# Fitting a helical minibinder to a ferredoxin-type domain

How does a binder grip a surface that mixes tyrosine rings with small polar residues, backbone groups and carboxylates? Rings offer surface to bury, but any polar group that loses its water needs a new partner. This site belongs to a 4Fe-4S ferredoxin-type domain-containing protein from Vibrionaceae, and the binder is a three-helix protein of 71 residues.

Target sequence: MHQSESVDLSKRRLFSFRRAPVEQAQEPRVKARPPYALEESMFTRLCDGCGKCASACPSQIIEMVDGVAALDISYSACDLCGACKSACPTLALSNQIESTGLIATISNSCENLYGYCGSCEDSCPYDALQWQDDAKPKIDAAKCKGCGQCAQSCYNSMINFDLKR

Starting binder: QSREQREMAVMLRKARRHFKKIVRKFKKSGKKGQKKIKKGMRRLIRFLEEKAPHEKEPREYMRELRKLIRQ

The two are predicted to dock like this:
């Protein structure tokens, strides 16, 4: 139970009442977060918006959105290096899961359906992308780390990333 | 840098990587495989003509691709 007392604008009072079994109704993630982020409700409570993770990221894929860290792999991929975790002064990035929480999806407009493309064939270091002749590559959700490296190999922008359920 | 400049830089980086891969694959393939790869080369040419027709680097790629297609 978080308690704070104030009617002024510098402080807000938050009340949360939950029924058992409450843990099954965890807050869904609405933005991609840096890897190692705790589940969304804990992350948003613990992130102080300091921006140290963004400054530390060698790929510059972390930005502060609505006061907390968010991940944007549109222009560069995450290499799961852990610099953001090491730089974070709180426990917001203390999760043991080495994943961004994103999963790759591949458009049915993928050029490999209609001729050789091969652009992404060797792009996944986690063996999640299963490339094949004359077909859209398949994504093994259990292996995908949501890094974006396959999308950075796709010049035609047929690989996108969605939040994992 | 403007958003458009950043998007162009990212696009060119991806096209450069693909160009290198498709040329390498073409040179390692037999005639039947090359026929399929030429189709992909033509698609890359159309993409570069649409997205970066006046950039020096893409123009060099298109020239090389057209040369390989004519083999």
């Amino acid at each position: 139970m978080h308690q704070s007392e104030s009617v002024d604008l510098s402080k807000r009072r938050l009340f949360s009442f939950r029924r058992a079994p409450v843990e099954q109704a965890q807050e869904p993630r609405v933005k991609a977060r840096p890897p190692y982020a705790l589940e969304e409700s804990m992350f948003t409570r613990l992130c102080d918006g300091c921006g140290k993770c963004a400054s530390a990221c060698p790929s510059q894929i972390i930005e502060m959105v609505d006061g907390v860290a968010a991940l944007d792999i549109s222009y560069s991929a995450c290499d799961l290096c852990g610099a953001c975790k090491s730089a974070c002064p709180t426990l917001a990035l203390s999760n043991q899961i080495e994943s961004t929480g994103l999963i790759a999806t591949i458009s049915n407009s993928c050029e490999n359906l209609y001729g050789y493309c091969g652009s992404c064939e060797d792009s996944c270091p986690y063996d999640a992308l299963q490339w094949q002749d004359d077909a859209k590559p398949k994504i093994d959700a259990a292996k995908c780390k949501g890094c974006g490296q396959c999308a950075q190999s796709c010049y035609n922008s047929m690989i996108n990333f969605d939040l994992k359920r | 840098q403007s958003r458009e400049q950043r998007e162009m830089a990212v696009m060119l980086r991806k096209a450069r990587r693909h160009f290198k891969k498709i040329v390498r694959k073409f040179k390692k393939s037999g005639k039947k495989g090359q026929k399929k790869i030429k189709k992909g080369m033509r698609r890359l040419i159309r993409f570069l003509e649409e997205k970066a027709p006046h950039e020096k680097e893409p123009r060099e790629y298109m020239r090389e691709l057209r040369k390989l297609i004519r083999q």

Nothing here is measured in a laboratory: all structures and outcomes are computed predictions. Each step alters the parent, meaning the best design so far. Target residues are always labelled as such, and all others belong to the binder.

## 1. E7D and R13P

In helix 1, Glu7 rests against target Tyr75, while Arg13 hydrogen-bonds to that tyrosine's backbone and to target Gln152. The variant shows a large loss in predicted affinity, and the parent stays.

No reliable bound arrangement emerges, so there are no new contacts to read. Proline cannot donate those hydrogen bonds and tends to break helices, making it the likelier cause, though E7D may contribute.

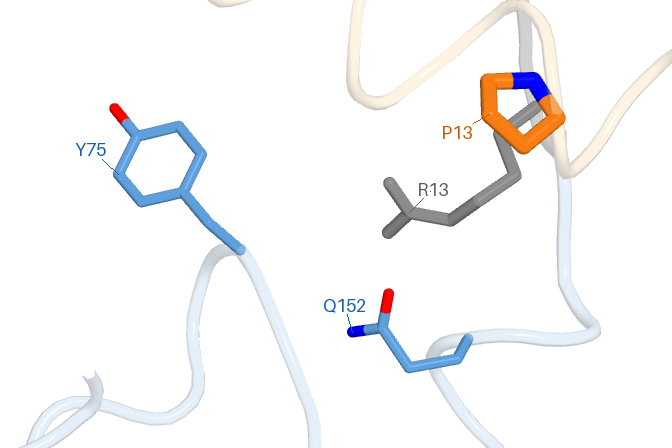
R13P beside target Tyr75 and Gln152, with the old side chain gray, the new one orange and target residues blue. Each close-up shows one of several predicted models, with close polar atoms joined by dashes; the text goes by what most predictions agree on, which may be fewer bonds.

## 2. F47V

Phe47, in helix 2, lies against target Tyr155. F47V is predicted to be a much weaker binder than the parent and is dropped.

Valine still touches the tyrosine, so contact alone is not enough. Its small, branched side chain probably covers the ring less well, and it is also less suited to a helix.

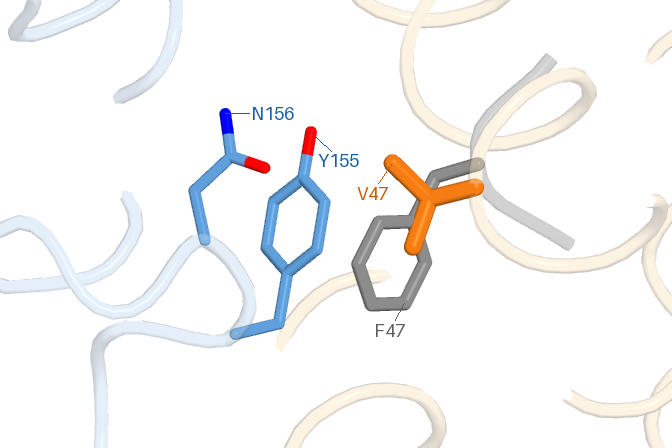
F47V with target Tyr155 and Asn156.

## 3. I37A and F47I

Along helix 2, Ile37 meets target Tyr116 and Phe47 meets target Tyr155. The modelled effect of replacing both is to reduce binding sharply, so neither substitution is kept.

The binder cannot be placed with confidence. Trimming nonpolar surface at two tyrosines at once may leave too little to hold this helix against the target.

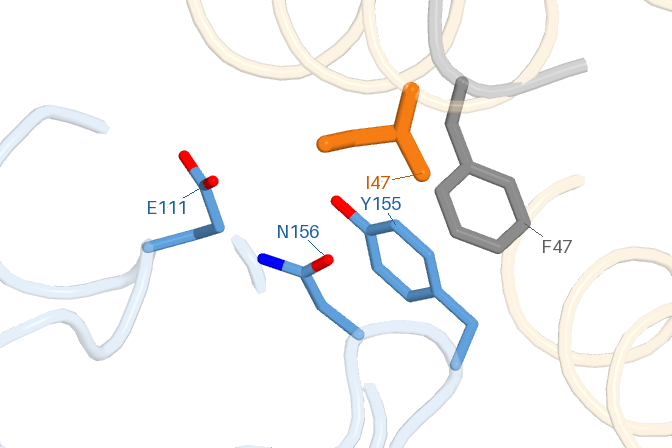
F47I with target Glu111, Tyr155 and Asn156.

## 4. I37V, K39R and E55R

Ile37 contacts target Tyr116, nearby Lys39 grazes target Tyr114, and Glu55 sits in a loop with no stable target contact. Our model estimates that the substitutions boost binding, and the variant becomes the parent.

Val37 keeps its tyrosine contact, Arg39 brushes target Tyr114 and Gly115, and Arg55 stays off the interface. Valine may fit better, or added positive charge may suit the target's acidic groups, but this step cannot separate the two.

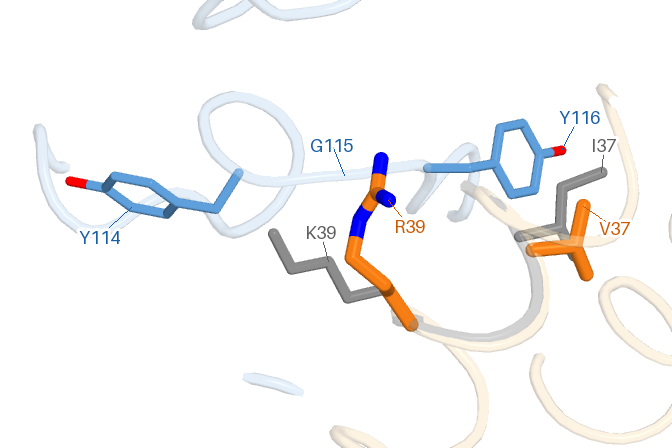
I37V and K39R with target Tyr114, Gly115 and Tyr116.

## 5. R6P, L44V and F47I

Arg6 in helix 1 leans on target Tyr75, while Leu44 and Phe47 in helix 2 share target Tyr155. The computed result is a large loss in affinity, and the parent stands.

Pro6 loses contact, and Arg13 and Arg17 lose their hydrogen bonds to the target. Val44 and Ile47 still reach target Tyr155, and new contacts from Ala15 and Lys51 do not compensate. A disturbed first helix and poorer coverage of the ring are both plausible causes.

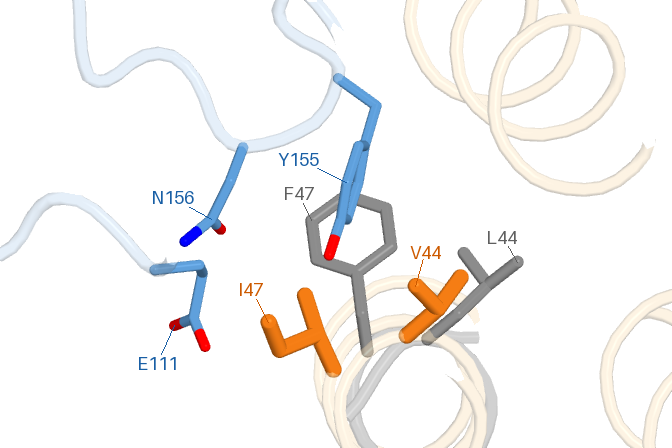
F47I and L44V with target Glu111, Tyr155 and Asn156.

## 6. E7R and K67R

Glu7 lies against target Tyr75, whereas Lys67 in helix 3 has no lasting target contact. The variant is expected to bind about as well as the parent, which is retained.

Arg7 only skims the tyrosine, and Arg67 finds no partner. Tolerance of a charge reversal suggests that the negative charge at position 7 is not essential.

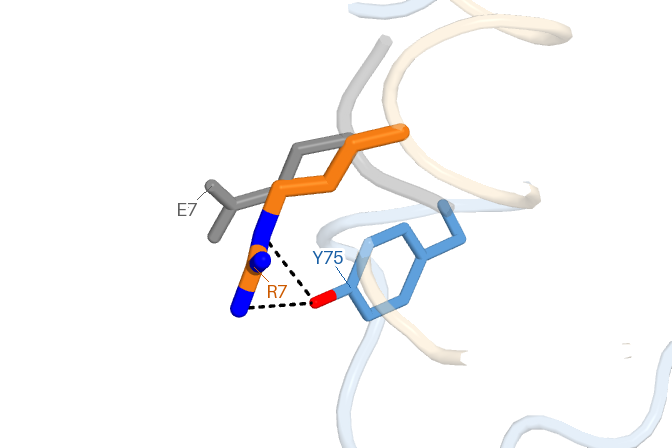
E7R with target Tyr75.

## 7. L44F and K67E

Leu44 contacts target Tyr155, and Lys67 lies outside the interface. The predicted effect is to improve binding, and both substitutions are carried forward.

Phe44 sits against the same tyrosine, where a broad aromatic ring could pack more fully than leucine. Glu67 makes no stable contact, so Phe44 is the more direct explanation, although a charge effect remains possible.

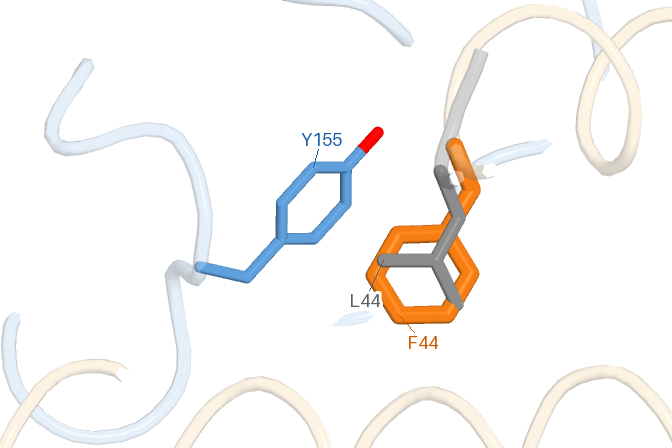
L44F with target Tyr155.

## 8. R13L, V37L and R39A

Arg13 hydrogen-bonds to target Tyr75 and Gln152, Val37 meets target Tyr116, and Arg39 brushes target Tyr114 and Gly115. Our model estimates that the substitutions greatly diminish binding, and they are discarded.

Leu37 keeps its contact, but Leu13 and Ala39 disengage, and Lys36 loses a salt bridge to target Asp134. Arg17 and Arg43 gain hydrogen bonds to the target backbone, which apparently cannot offset the polar contacts lost.

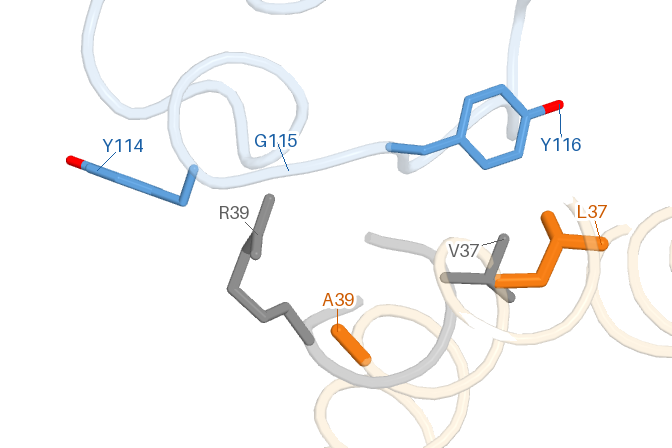
V37L and R39A with target Tyr114, Gly115 and Tyr116.

## 9. R6V and A15I

In helix 1, Arg6 rests on target Tyr75 and Ala15 just reaches target Tyr155. Predicted affinity falls steeply, so the parent stays.

Val6 loses the tyrosine, while Ile15 makes no closer contact despite its bulk. Glu7 gains a hydrogen bond to target Tyr75, and Ile22 settles against target Tyr116. Valine may be too short to replace arginine, or isoleucine may crowd its neighbours.

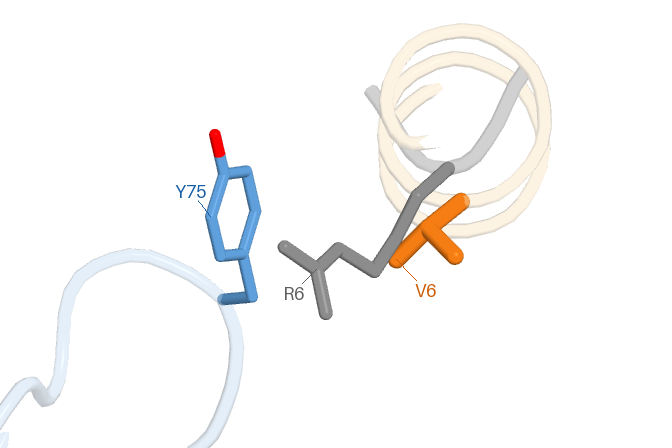
R6V with target Tyr75.

## 10. V37I and F44L

Val37 and Phe44, which contact target Tyr116 and Tyr155 respectively, return to their starting identities. The variant is modelled as a much weaker binder and is set aside.

Both restored residues still meet their tyrosines, but Arg13 loses its bond to the backbone of target Tyr75. Since the charge substitutions from steps 4 and 7 remain, at least one of Val37 and Phe44 appears to matter in its own right.

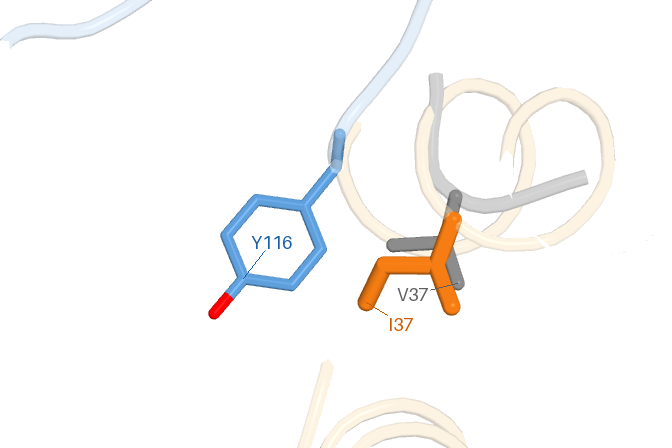
V37I with target Tyr116.

## 11. R13K

Arg13 bridges the backbone of target Tyr75 and the side chain of target Gln152. The computed effect of lysine here is to reduce binding, and arginine is retained.

Lys13 holds no stable contact, although Arg17 picks up the backbone of target Gln152. With charge unchanged, the likely requirement is arginine's reach and its ability to donate hydrogen bonds across a flat guanidinium group.

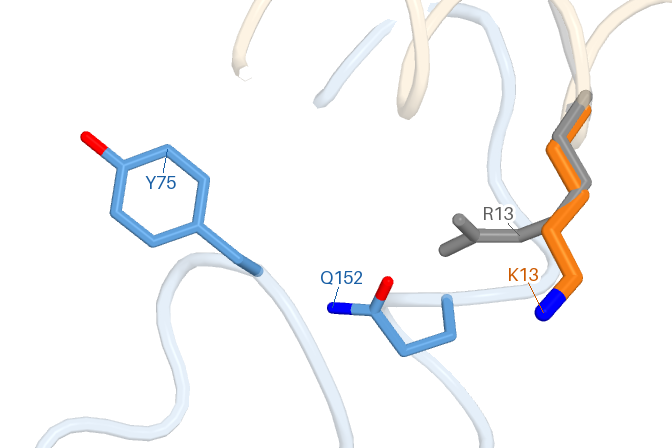
R13K with target Tyr75 and Gln152.

## 12. R17G

Arg17 in helix 1 hydrogen-bonds to target Ser153 in the starting design, but in this parent it only grazes target Gln152. Our model estimates that R17G boosts binding, making it the new parent.

Gly17 has no stable target contact, so the contacts do not explain the gain. Removing a bulky, little-used side chain might let its neighbours settle, despite glycine's usual cost to a helix.

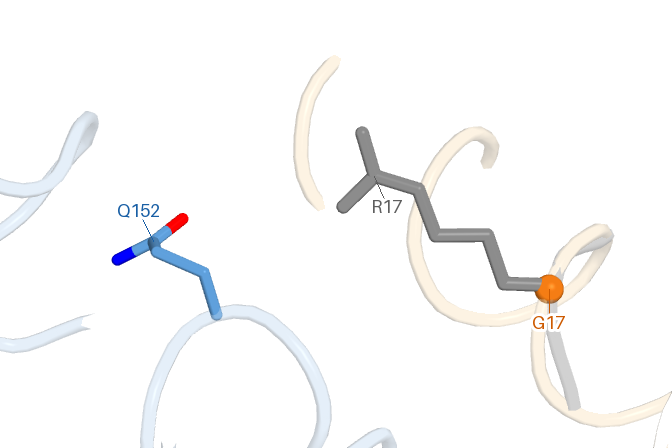
R17G with target Gln152.

## 13. R3E, R6W and F47W

Near the start of helix 1, Arg3 skims target Tyr75 and Arg6 lies against it. Phe47 now contacts target Tyr155 and Asn156. The variant shows a large loss in computed affinity and is dropped.

Glu3 and Trp6 only graze target Tyr75. Trp47 keeps its ring contact and hydrogen-bonds to target Asn156, but Lys36 loses its backbone hydrogen bond with target Tyr116. Larger rings may shift the binder, though no single substitution can be blamed.

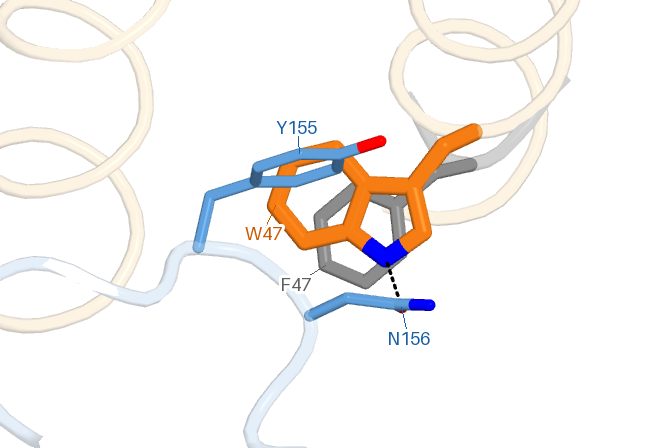
F47W with target Tyr155 and Asn156.

## 14. K21N and R39V

Lys21 in helix 1 lies along target Ser119 and hydrogen-bonds to its backbone, while Arg39 lightly touches target Tyr114 and Gly115. This variant is predicted to be a far weaker binder, leaving the parent in place.

Val39 rests on target Gly115 and Ile22 on target Tyr116, but Asn21 scarcely reaches the serine. Asparagine is probably too short to keep the hydrogen bond, and removing two positive charges may add to the cost.

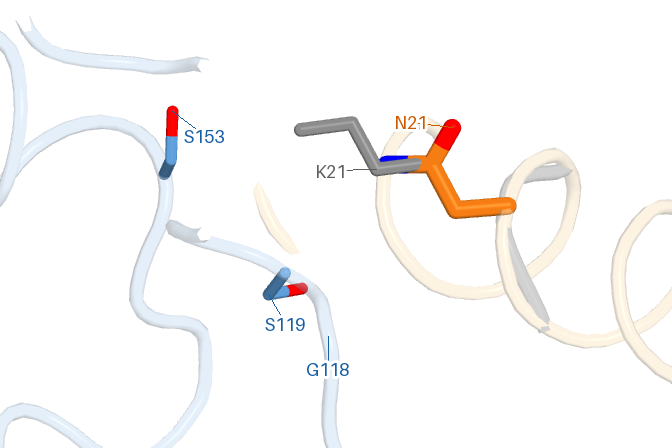
K21N with target Gly118, Ser119 and Ser153.

## 15. K14M

Lys14 in helix 1 lies against target Gln152 and Tyr155 and donates a hydrogen bond to the backbone of target Ala151. The modelled effect of K14M is to reduce binding greatly, so lysine stays.

Methionine preserves the packing but lacks the amino group, which points to the charged, hydrogen-bonding tip as the important part. Helix 2 also responds: Arg43 gains contacts, while Lys36 loses its backbone bond and Phe47 leaves target Asn156.

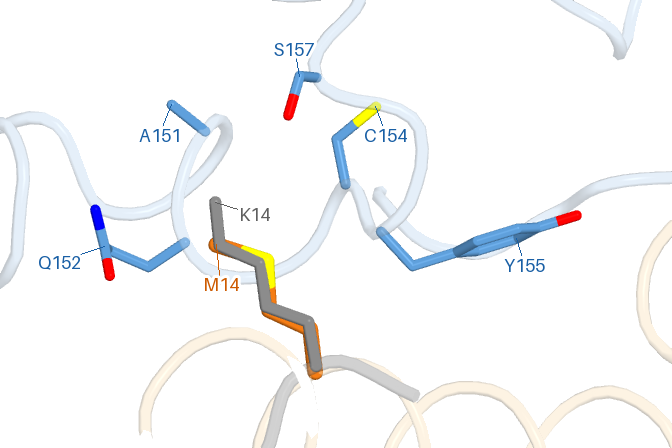
K14M with target Ala151, Gln152, Cys154, Tyr155 and Ser157.

## 16. F47L

Phe47 covers target Tyr155 and Asn156. Our model estimates that F47L diminishes binding, and it is not kept.

Leu47 retains the tyrosine but trades target Asn156 for target Glu111. As with valine in step 2, an aliphatic side chain seems an incomplete substitute for the flat phenyl ring.

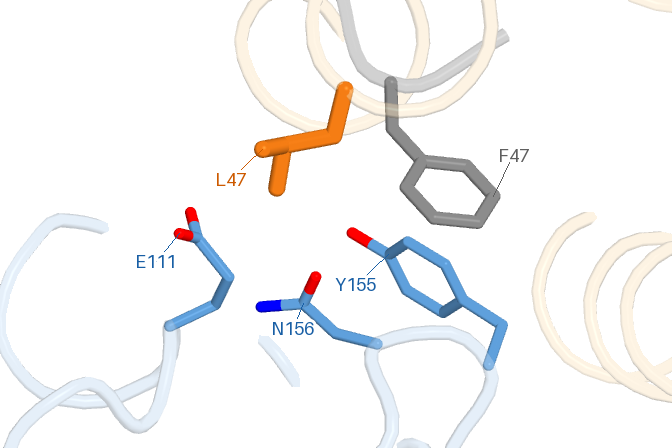
F47L with target Glu111, Tyr155 and Asn156.

## 17. E7D, I22L and F44I

Glu7 contacts target Tyr75, Ile22 in helix 1 grazes target Tyr116, and Phe44 rests on target Tyr155. The prediction is a large loss in affinity, and the parent stands.

Asp7 gains a hydrogen bond to its tyrosine, Leu22 packs more closely, and Ile44 stays in contact. However, Lys36 loses both its backbone bond with target Tyr116 and a salt bridge to target Asp133. Those losses, or the missing ring at position 44, may outweigh the local gains.

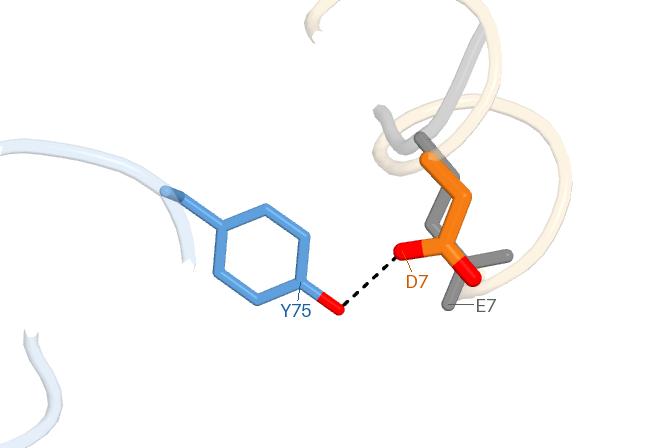
E7D with target Tyr75.

## What this target wants from a binder

The best design comes from step 12. It carries R17G, I37V, K39R, L44F, E55R and K67E, has a confidently modelled interface, and is predicted to bind far better than the start.

Final binder: QSREQREMAVMLRKARGHFKKIVRKFKKSGKKGQKKVKRGMRRFIRFLEEKAPHRKEPREYMRELRELIRQ

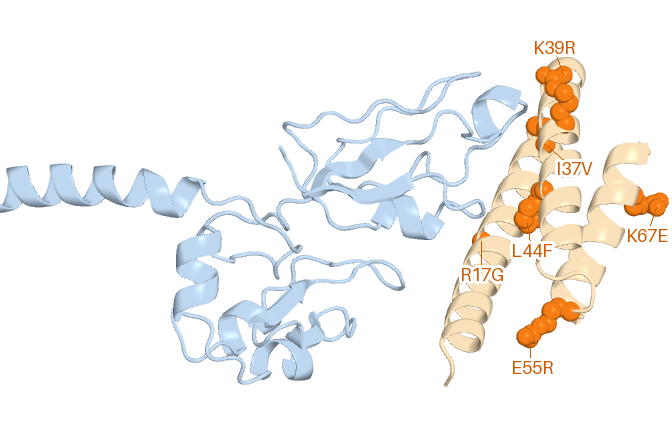
The final complex, with the target pale blue, the binder pale orange and side chains that differ from the start as orange spheres.

The predictions favor packing around three target tyrosines. At target Tyr155 they favor phenylalanine at position 47 and probably at 44. Target Tyr116 is met by Lys25, Lys36 and the compact Val37, and target Tyr75 by Arg6, Glu7 and Val10. Preferences at these last two sites are less certain, because none of those positions is changed alone.

Around the rings, the predictions favor long, basic side chains that reach hydrogen-bond acceptors: Arg13 to target Gln152, Lys14 to the backbone of target Ala151 and, less certainly, Lys21 to the backbone of target Ser119. In the final model, Lys36 also pairs with target Asp133 and Asp134, and Arg43 with target Glu111. Position 17 fares better as glycine than as arginine, while positions 7 and 67 appear to tolerate either charge.

The predictions argue against smaller aliphatic residues at position 47, lysine at 13 and a nonpolar tip at 14. Proline in helix 1 and replacement of Arg6 also accompany large predicted losses, though only in combined substitutions. Keeping a residue's charge or its packing may not be enough here if its shape or hydrogen bonds are lost.